Student: What is the target, and where does the binder sit on it?

Tutor: It is gluconokinase from the dust mite genus Dermatophagoides, possibly just one domain of the protein. The site is a mostly helical surface, with hydrophobic and aromatic side chains in the middle and charged ones toward the edges.

Student: The target sequence is: MAKIKLLIVMGPSGCGKSTIAKELANRLSNGSYVEGDQLHPKCNVDKMSNAIPLDDDDRWPWLQLIREHCENKAIEINDELDNDDRDREHFIIVTCSALKKIYRDRLRQIQHVEWIKFIFPNGSQHLVRERISQRKNHYMKCNMLASQYACLESPVESNENDVIQVDIEQSIDTIVEAIINHQLCDYINY

The starting design, a minibinder, is: QKLPPALRARKLDFFRWQLKLFQEKLAKAQADPVKEDAGPQDIREMKIIIAFARQQIAELEAQ

Co-folded model of the target and the binder:
Amino acid sequence: MAKIKLLIVMGPSGCGKSTIAKELANRLSNGSYVEGDQLHPKCNVDKMSNAIPLDDDDRWPWLQLIREHCENKAIEINDELDNDDRDREHFIIVTCSALKKIYRDRLRQIQHVEWIKFIFPNGSQHLVRERISQRKNHYMKCNMLASQYACLESPVESNENDVIQVDIEQSIDTIVEAIINHQLCDYINY
Amino acid sequence: QKLPPALRARKLDFFRWQLKLFQEKLAKAQADPVKEDAGPQDIREMKIIIAFARQQIAELEAQ
Repeated sequence: MAKIKLLIVMGPSGCGKSTIAKELANRLSNGSYVEGDQLHPKCNVDKMSNAIPLDDDDRWPWLQLIREHCENKAIEINDELDNDDRDREHFIIVTCSALKKIYRDRLRQIQHVEWIKFIFPNGSQHLVRERISQRKNHYMKCNMLASQYACLESPVESNENDVIQVDIEQSIDTIVEAIINHQLCDYINY
Repeated sequence: QKLPPALRARKLDFFRWQLKLFQEKLAKAQADPVKEDAGPQDIREMKIIIAFARQQIAELEAQ
């Protein structure tokens, strides 16, 4: 029974999810990175290629694929560990927008992990505004971003207790150091 | 669904800003499409974005 922690880096497109998740996985000696956008079924990929916003019916099958992938990764880690490695902390870091509380509640059901926490990049509204302001053509991509922001149910206002809030205006080094040193330090085995 | 007041206020501010931005872009593009490098597709997209922002504002104000 490995000590596996799942970190879900959430938020709208362009808020820095992949950057934060990759850096976390690199700095944690037992970190595995999962890019959630790579797990979209083809029909969702086709919609996004045409700048058509996804709805809830589009997202549920994708969330199921993310759940299955994370569970399989956790099983795989357990199957490959020797006895000394079983006492060490292991991390799976996955990106997923997880914009609504009902999506986060579904992701909280992921099995074979000791606990699940969400990383929420605070300040993503400013980034969305900058991207929209700078756009010169193909404006339906702006509408896609705005649609994601319209869907966002901030976990801060919902009093969700498993959320690590980070300030996206800080450097990536500052963000990841704060996560590791102040939120994960009790779980890190070097 | 009724949002917490702080979240509702932030979303209203965002969509009011987007509405104003694209209303200004549309007005410039209609006045001088060549100078603004705005084709008919760009104008259609601006109108869709304006309509979306108005819908979001109306929904938030009705809460």

How much of what we discuss is experimental?

Tutor: None: every structure and binding outcome here comes from a model, not a measurement. Each mutant is compared with the parent sequence, meaning the best design so far.

Student: What does E45F do, in the binder's second helix?

Tutor: It is predicted to bind more weakly. The binder's Glu45 hydrogen-bonds to the backbone of the target's Tyr139 and rests against Met140. Phenylalanine has no polar group for that bond, which may be the cost, though the mutant cannot be placed reliably.

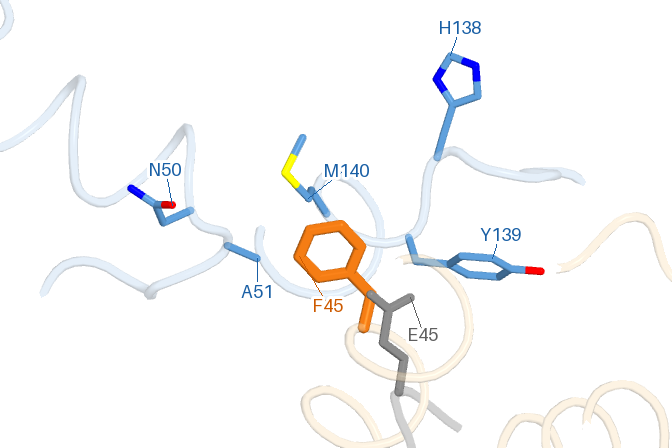
E45F near target residues Tyr139 and Met140, with the old side chain gray, the new one orange and the target's residues blue. In every panel, a dashed line is a polar contact in that particular model; only those that persist from model to model count as bonds in the text.

Student: And F22E, in the first helix?

Tutor: The calculation strongly disfavors it. The binder's Phe22 lies against the target's Ile132, Tyr139 and Cys142. The mutant's position is uncertain, but a charged carboxylate is probably a poor substitute for a ring on such a hydrophobic patch.

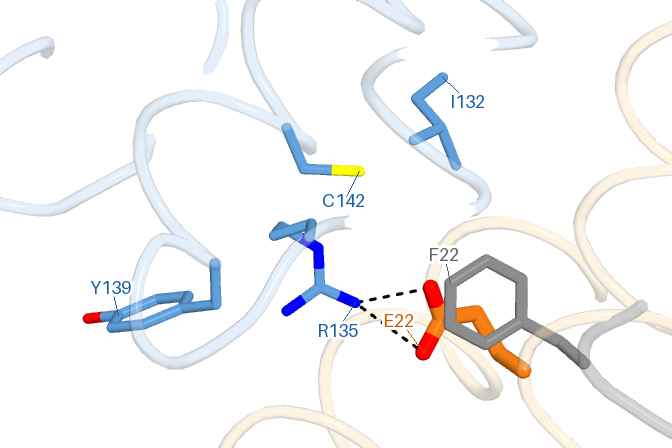
F22E with target residues Ile132, Tyr139 and Cys142.

Student: How does L7H fare?

Tutor: It is predicted to be tolerated, with no real change. The binder's Leu7 touches the target's Glu157. Histidine keeps that contact, reaches Glu153 and Ser154, and hydrogen-bonds to the backbone of Leu152. Extra contacts do not guarantee a gain, and the parent sequence keeps leucine.

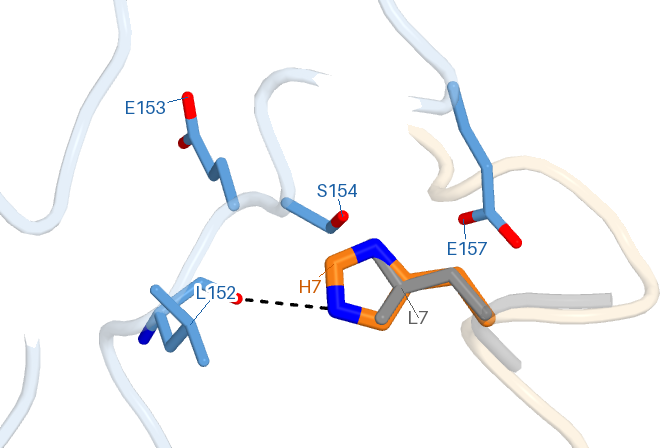
L7H with target residues Leu152, Glu153, Ser154 and Glu157.

Student: What about E45L?

Tutor: It ranks lower, and no dependable bound structure emerges. Leucine, like phenylalanine, cannot replace the glutamate's hydrogen bond to the target's Tyr139. Together they suggest that this position prefers polarity, even with the target's Met140 next door.

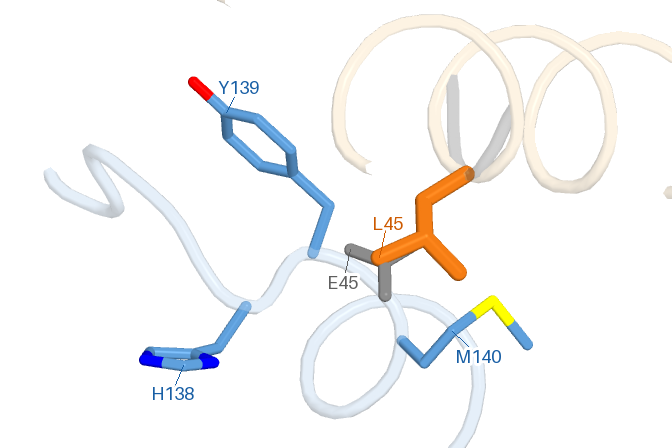
E45L laid onto the parent's pose, with target residues His138, Tyr139 and Met140.

Student: What happens with W17F?

Tutor: That is expected to hurt. The binder's Trp17 covers the target's Arg129 and Ile132. The model cannot settle where the mutant sits, but a smaller ring plausibly covers less of those side chains.

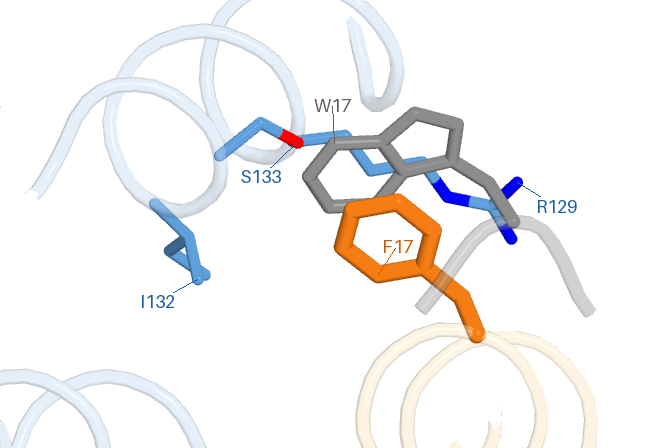
W17F with target residues Arg129, Ile132 and Ser133.

Student: And F52S?

Tutor: It is disfavored by the calculation. The binder's Phe52 lies over the target's Ala146 and Ser147, small residues that leave room for a ring. Serine would presumably leave that space empty, although its contacts cannot be read with confidence.

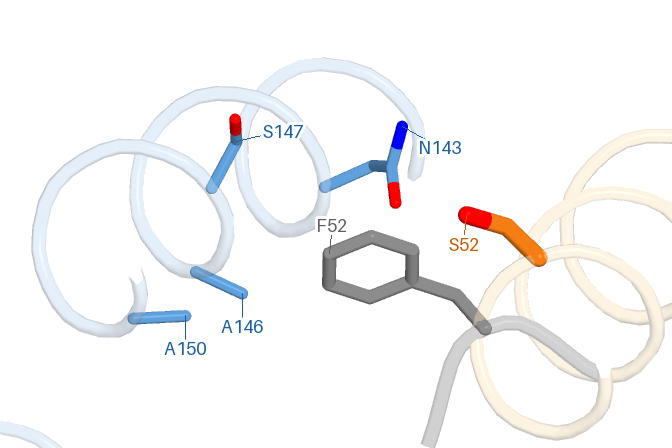
F52S with target residues Asn143, Ala146, Ser147 and Ala150.

Student: What does R10N do?

Tutor: It ranks about level with the parent sequence. The binder's Arg10 forms a salt bridge with the target's Glu157 and a backbone hydrogen bond to Gln125. Asparagine gives up the bridge and hydrogen-bonds to Gln125 and Tyr149. Elsewhere, the binder's Phe15 reaches Ala146 while its Pro4 leaves Glu157. These exchanges may cancel out, and arginine stays.

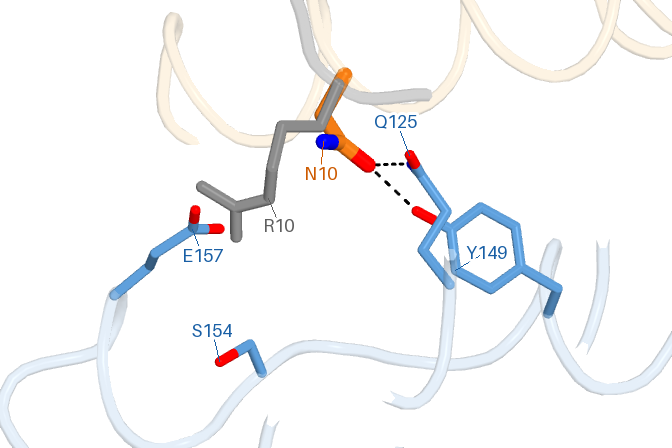
R10N with target residues Gln125, Tyr149 and Glu157.

Student: How about Q56E?

Tutor: Weaker binding is predicted. The binder's Gln56 touches the target's Ala150, and the mutant has no trustworthy placement. Glutamate has nearly the same shape, so the likely trouble is its charge, which an alanine cannot offset.

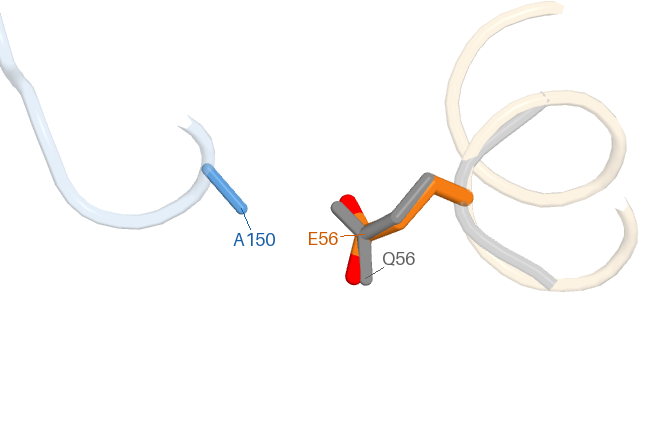
Q56E laid onto the parent's pose, with target residue Ala150.

Student: What comes of I49V?

Tutor: It ranks higher and becomes the parent sequence. The binder's Ile49 touches the target's Tyr139 and Asn143, while the shorter valine keeps only Tyr139. The binder's Phe15 gains Ala146, but Pro4 and Leu7 slip away from Glu157, and Arg10 loses its hydrogen bond to Gln125. Removing a carbon may let the helices settle differently, but the contacts do not really explain the gain.

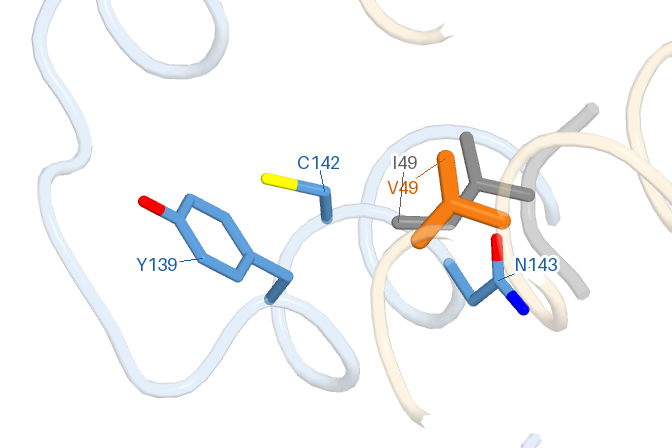
I49V with target residues Tyr139, Cys142 and Asn143.

Student: What about F22L?

Tutor: It is predicted to be very damaging, and its bound position is unresolved. Leucine is hydrophobic, so the trouble with glutamate is probably more than charge. The target's Ile132, Tyr139 and Cys142 seem to need the reach or flat face of the binder's phenylalanine.

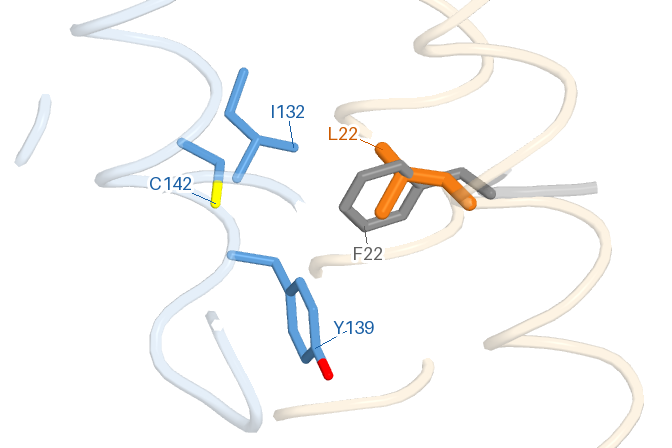
F22L with target residues Ile132, Tyr139 and Cys142.

Student: And M46I?

Tutor: The calculation is essentially indifferent. The binder's Met46 leans on the target's Tyr139, and isoleucine does likewise, one hydrophobic side chain standing in for another. The parent sequence retains methionine.

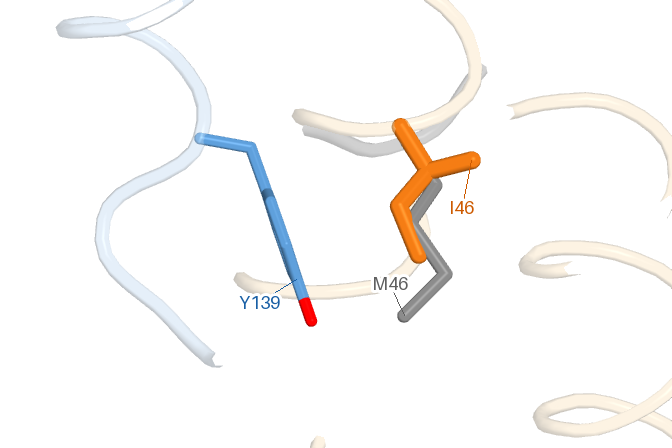
M46I with target residue Tyr139.

Student: How does F14K do?

Tutor: It is predicted to bind far more weakly. The binder's Phe14 nestles among the target's Val128, Arg129, Ile132, Ala146 and Tyr149. The mutant yields no reliable structure, but lysine would remove the ring and put a positive charge in a largely nonpolar hollow beside an arginine, both likely costs.

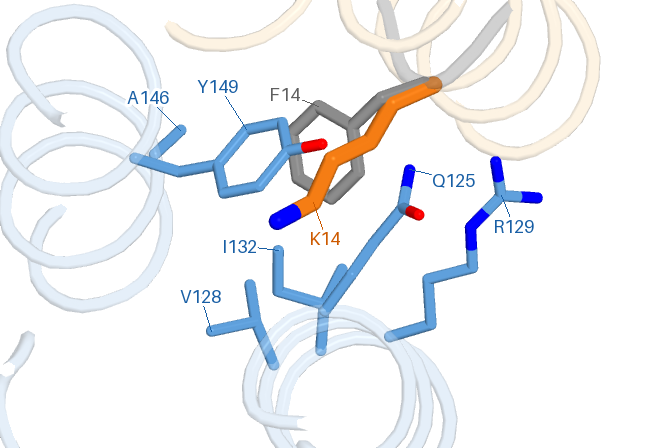
F14K laid onto the parent's pose, with target residues Val128, Arg129, Ile132, Ala146 and Tyr149.

Student: What does Q18F do?

Tutor: It is favored by the calculation and joins I49V in the parent sequence. The binder's Gln18 only grazes the target's Ile132, Asn143 and Ala146, whereas phenylalanine sits against Ile132, Cys142 and Ala146. The ring probably fills an underused hydrophobic space. The binder's Phe14 gives up Ile132, and its Lys25 gains a hydrogen bond to the backbone of the target's Arg135.

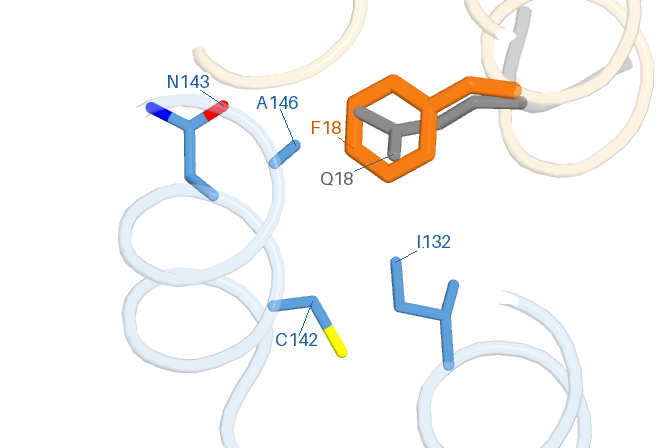
Q18F with target residues Ile132, Cys142, Asn143 and Ala146.

Student: And F22V?

Tutor: It ranks far lower. In this parent sequence, the binder's Phe22 touches the target's Tyr139 and Cys142. Valine makes no lasting contact with the target, and the binder's Glu45 also loses its packing against Tyr139. With glutamate and leucine faring as badly, the large ring itself appears to matter.

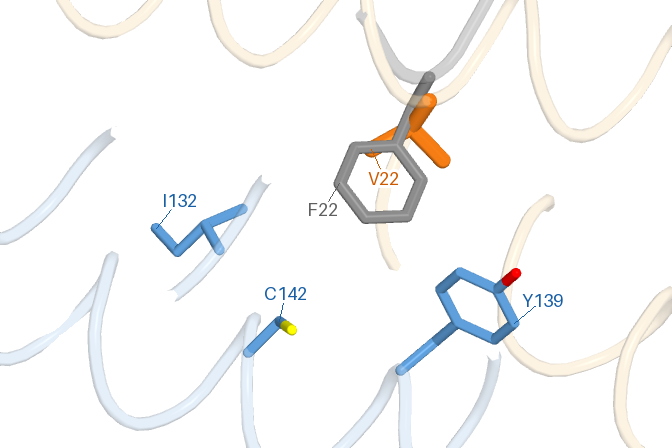
F22V with target residues Ile132, Tyr139 and Cys142.

Student: What does M46I do in the current parent sequence?

Tutor: Here it is expected to help, and it is carried forward. Methionine and isoleucine both touch the target's Tyr139, so the contacts offer no explanation. The only sequence difference from the earlier comparison is the binder's Phe18, which may change how a stiffer, branched side chain fits. Variation in the calculation could also contribute.

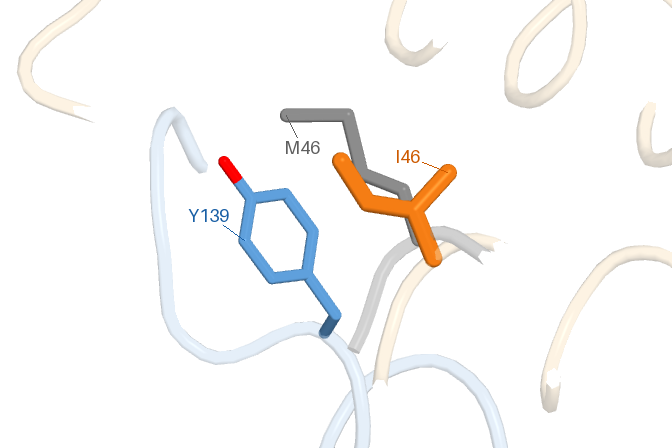
M46I with target residue Tyr139.

Student: What about L7D?

Tutor: It is predicted to be advantageous and enters the parent sequence. The binder's Leu7 now only brushes the target's Leu152, Ser154 and Glu157. Aspartate hydrogen-bonds to the backbone of Ser154 and touches Glu157 despite their like charges, while the binder's Lys11 gains contact with Tyr149. Histidine's bond to Leu152 brings no gain in an earlier parent, so the benefit may lie in this particular geometry more than in polarity alone.

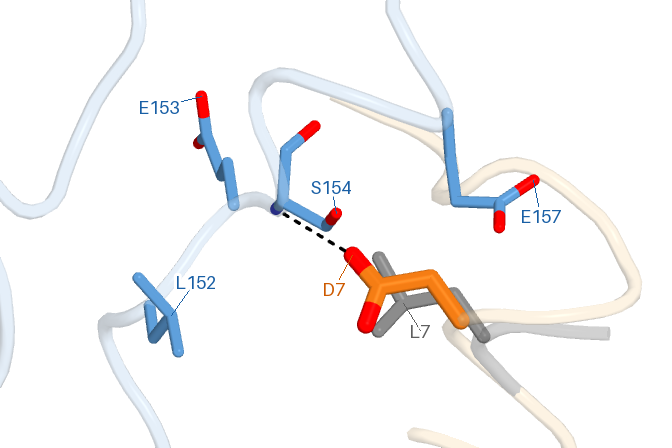
L7D with target residues Leu152, Ser154 and Glu157.

Student: Which design comes out best overall?

Tutor: The one carrying L7D + Q18F + M46I + I49V. It ranks far higher than the start, and its interface is predicted with confidence. Its sequence is: QKLPPADRARKLDFFRWFLKLFQEKLAKAQADPVKEDAGPQDIREIKIVIAFARQQIAELEAQ

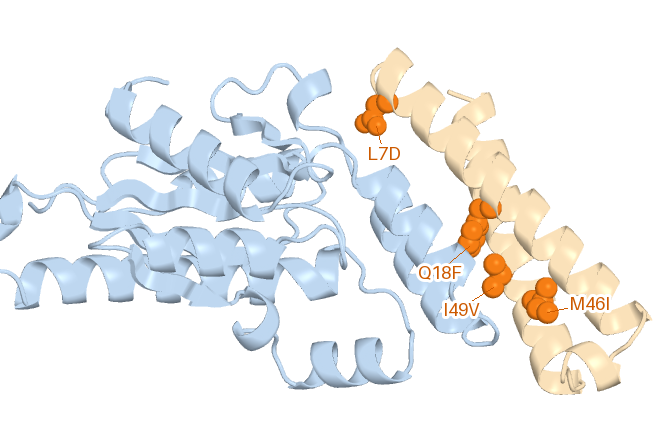
The whole final complex, with the target pale blue, the binder pale orange and the side chains that differ from the start as orange spheres.

Student: So what does this target want from a binder?

Tutor: The predictions favor an aromatic core. The binder's Phe14 sits among the target's Val128, Ala146 and Tyr149, Trp17 over Arg129 and Ile132, Phe18 against Ile132 and Ala146, Phe22 against Tyr139 and Cys142, and Phe52 over Ala146 and Ser147. Beside the target's Tyr139, they prefer valine at binder position 49 and, with Phe18 present, isoleucine at 46.

At the rim they favor polar side chains: the binder's Asp7 for the backbone of the target's Ser154, Glu45 beside Tyr139 and Met140, and neutral Gln56 against Ala150. Binder position 10 accepts arginine or asparagine. The calculations argue against shrinking the rings at 17, 22 and 52, making 45 hydrophobic, or putting a negative charge at 56. Above all, they disfavor losing Phe22 or trading Phe14 for a charged side chain.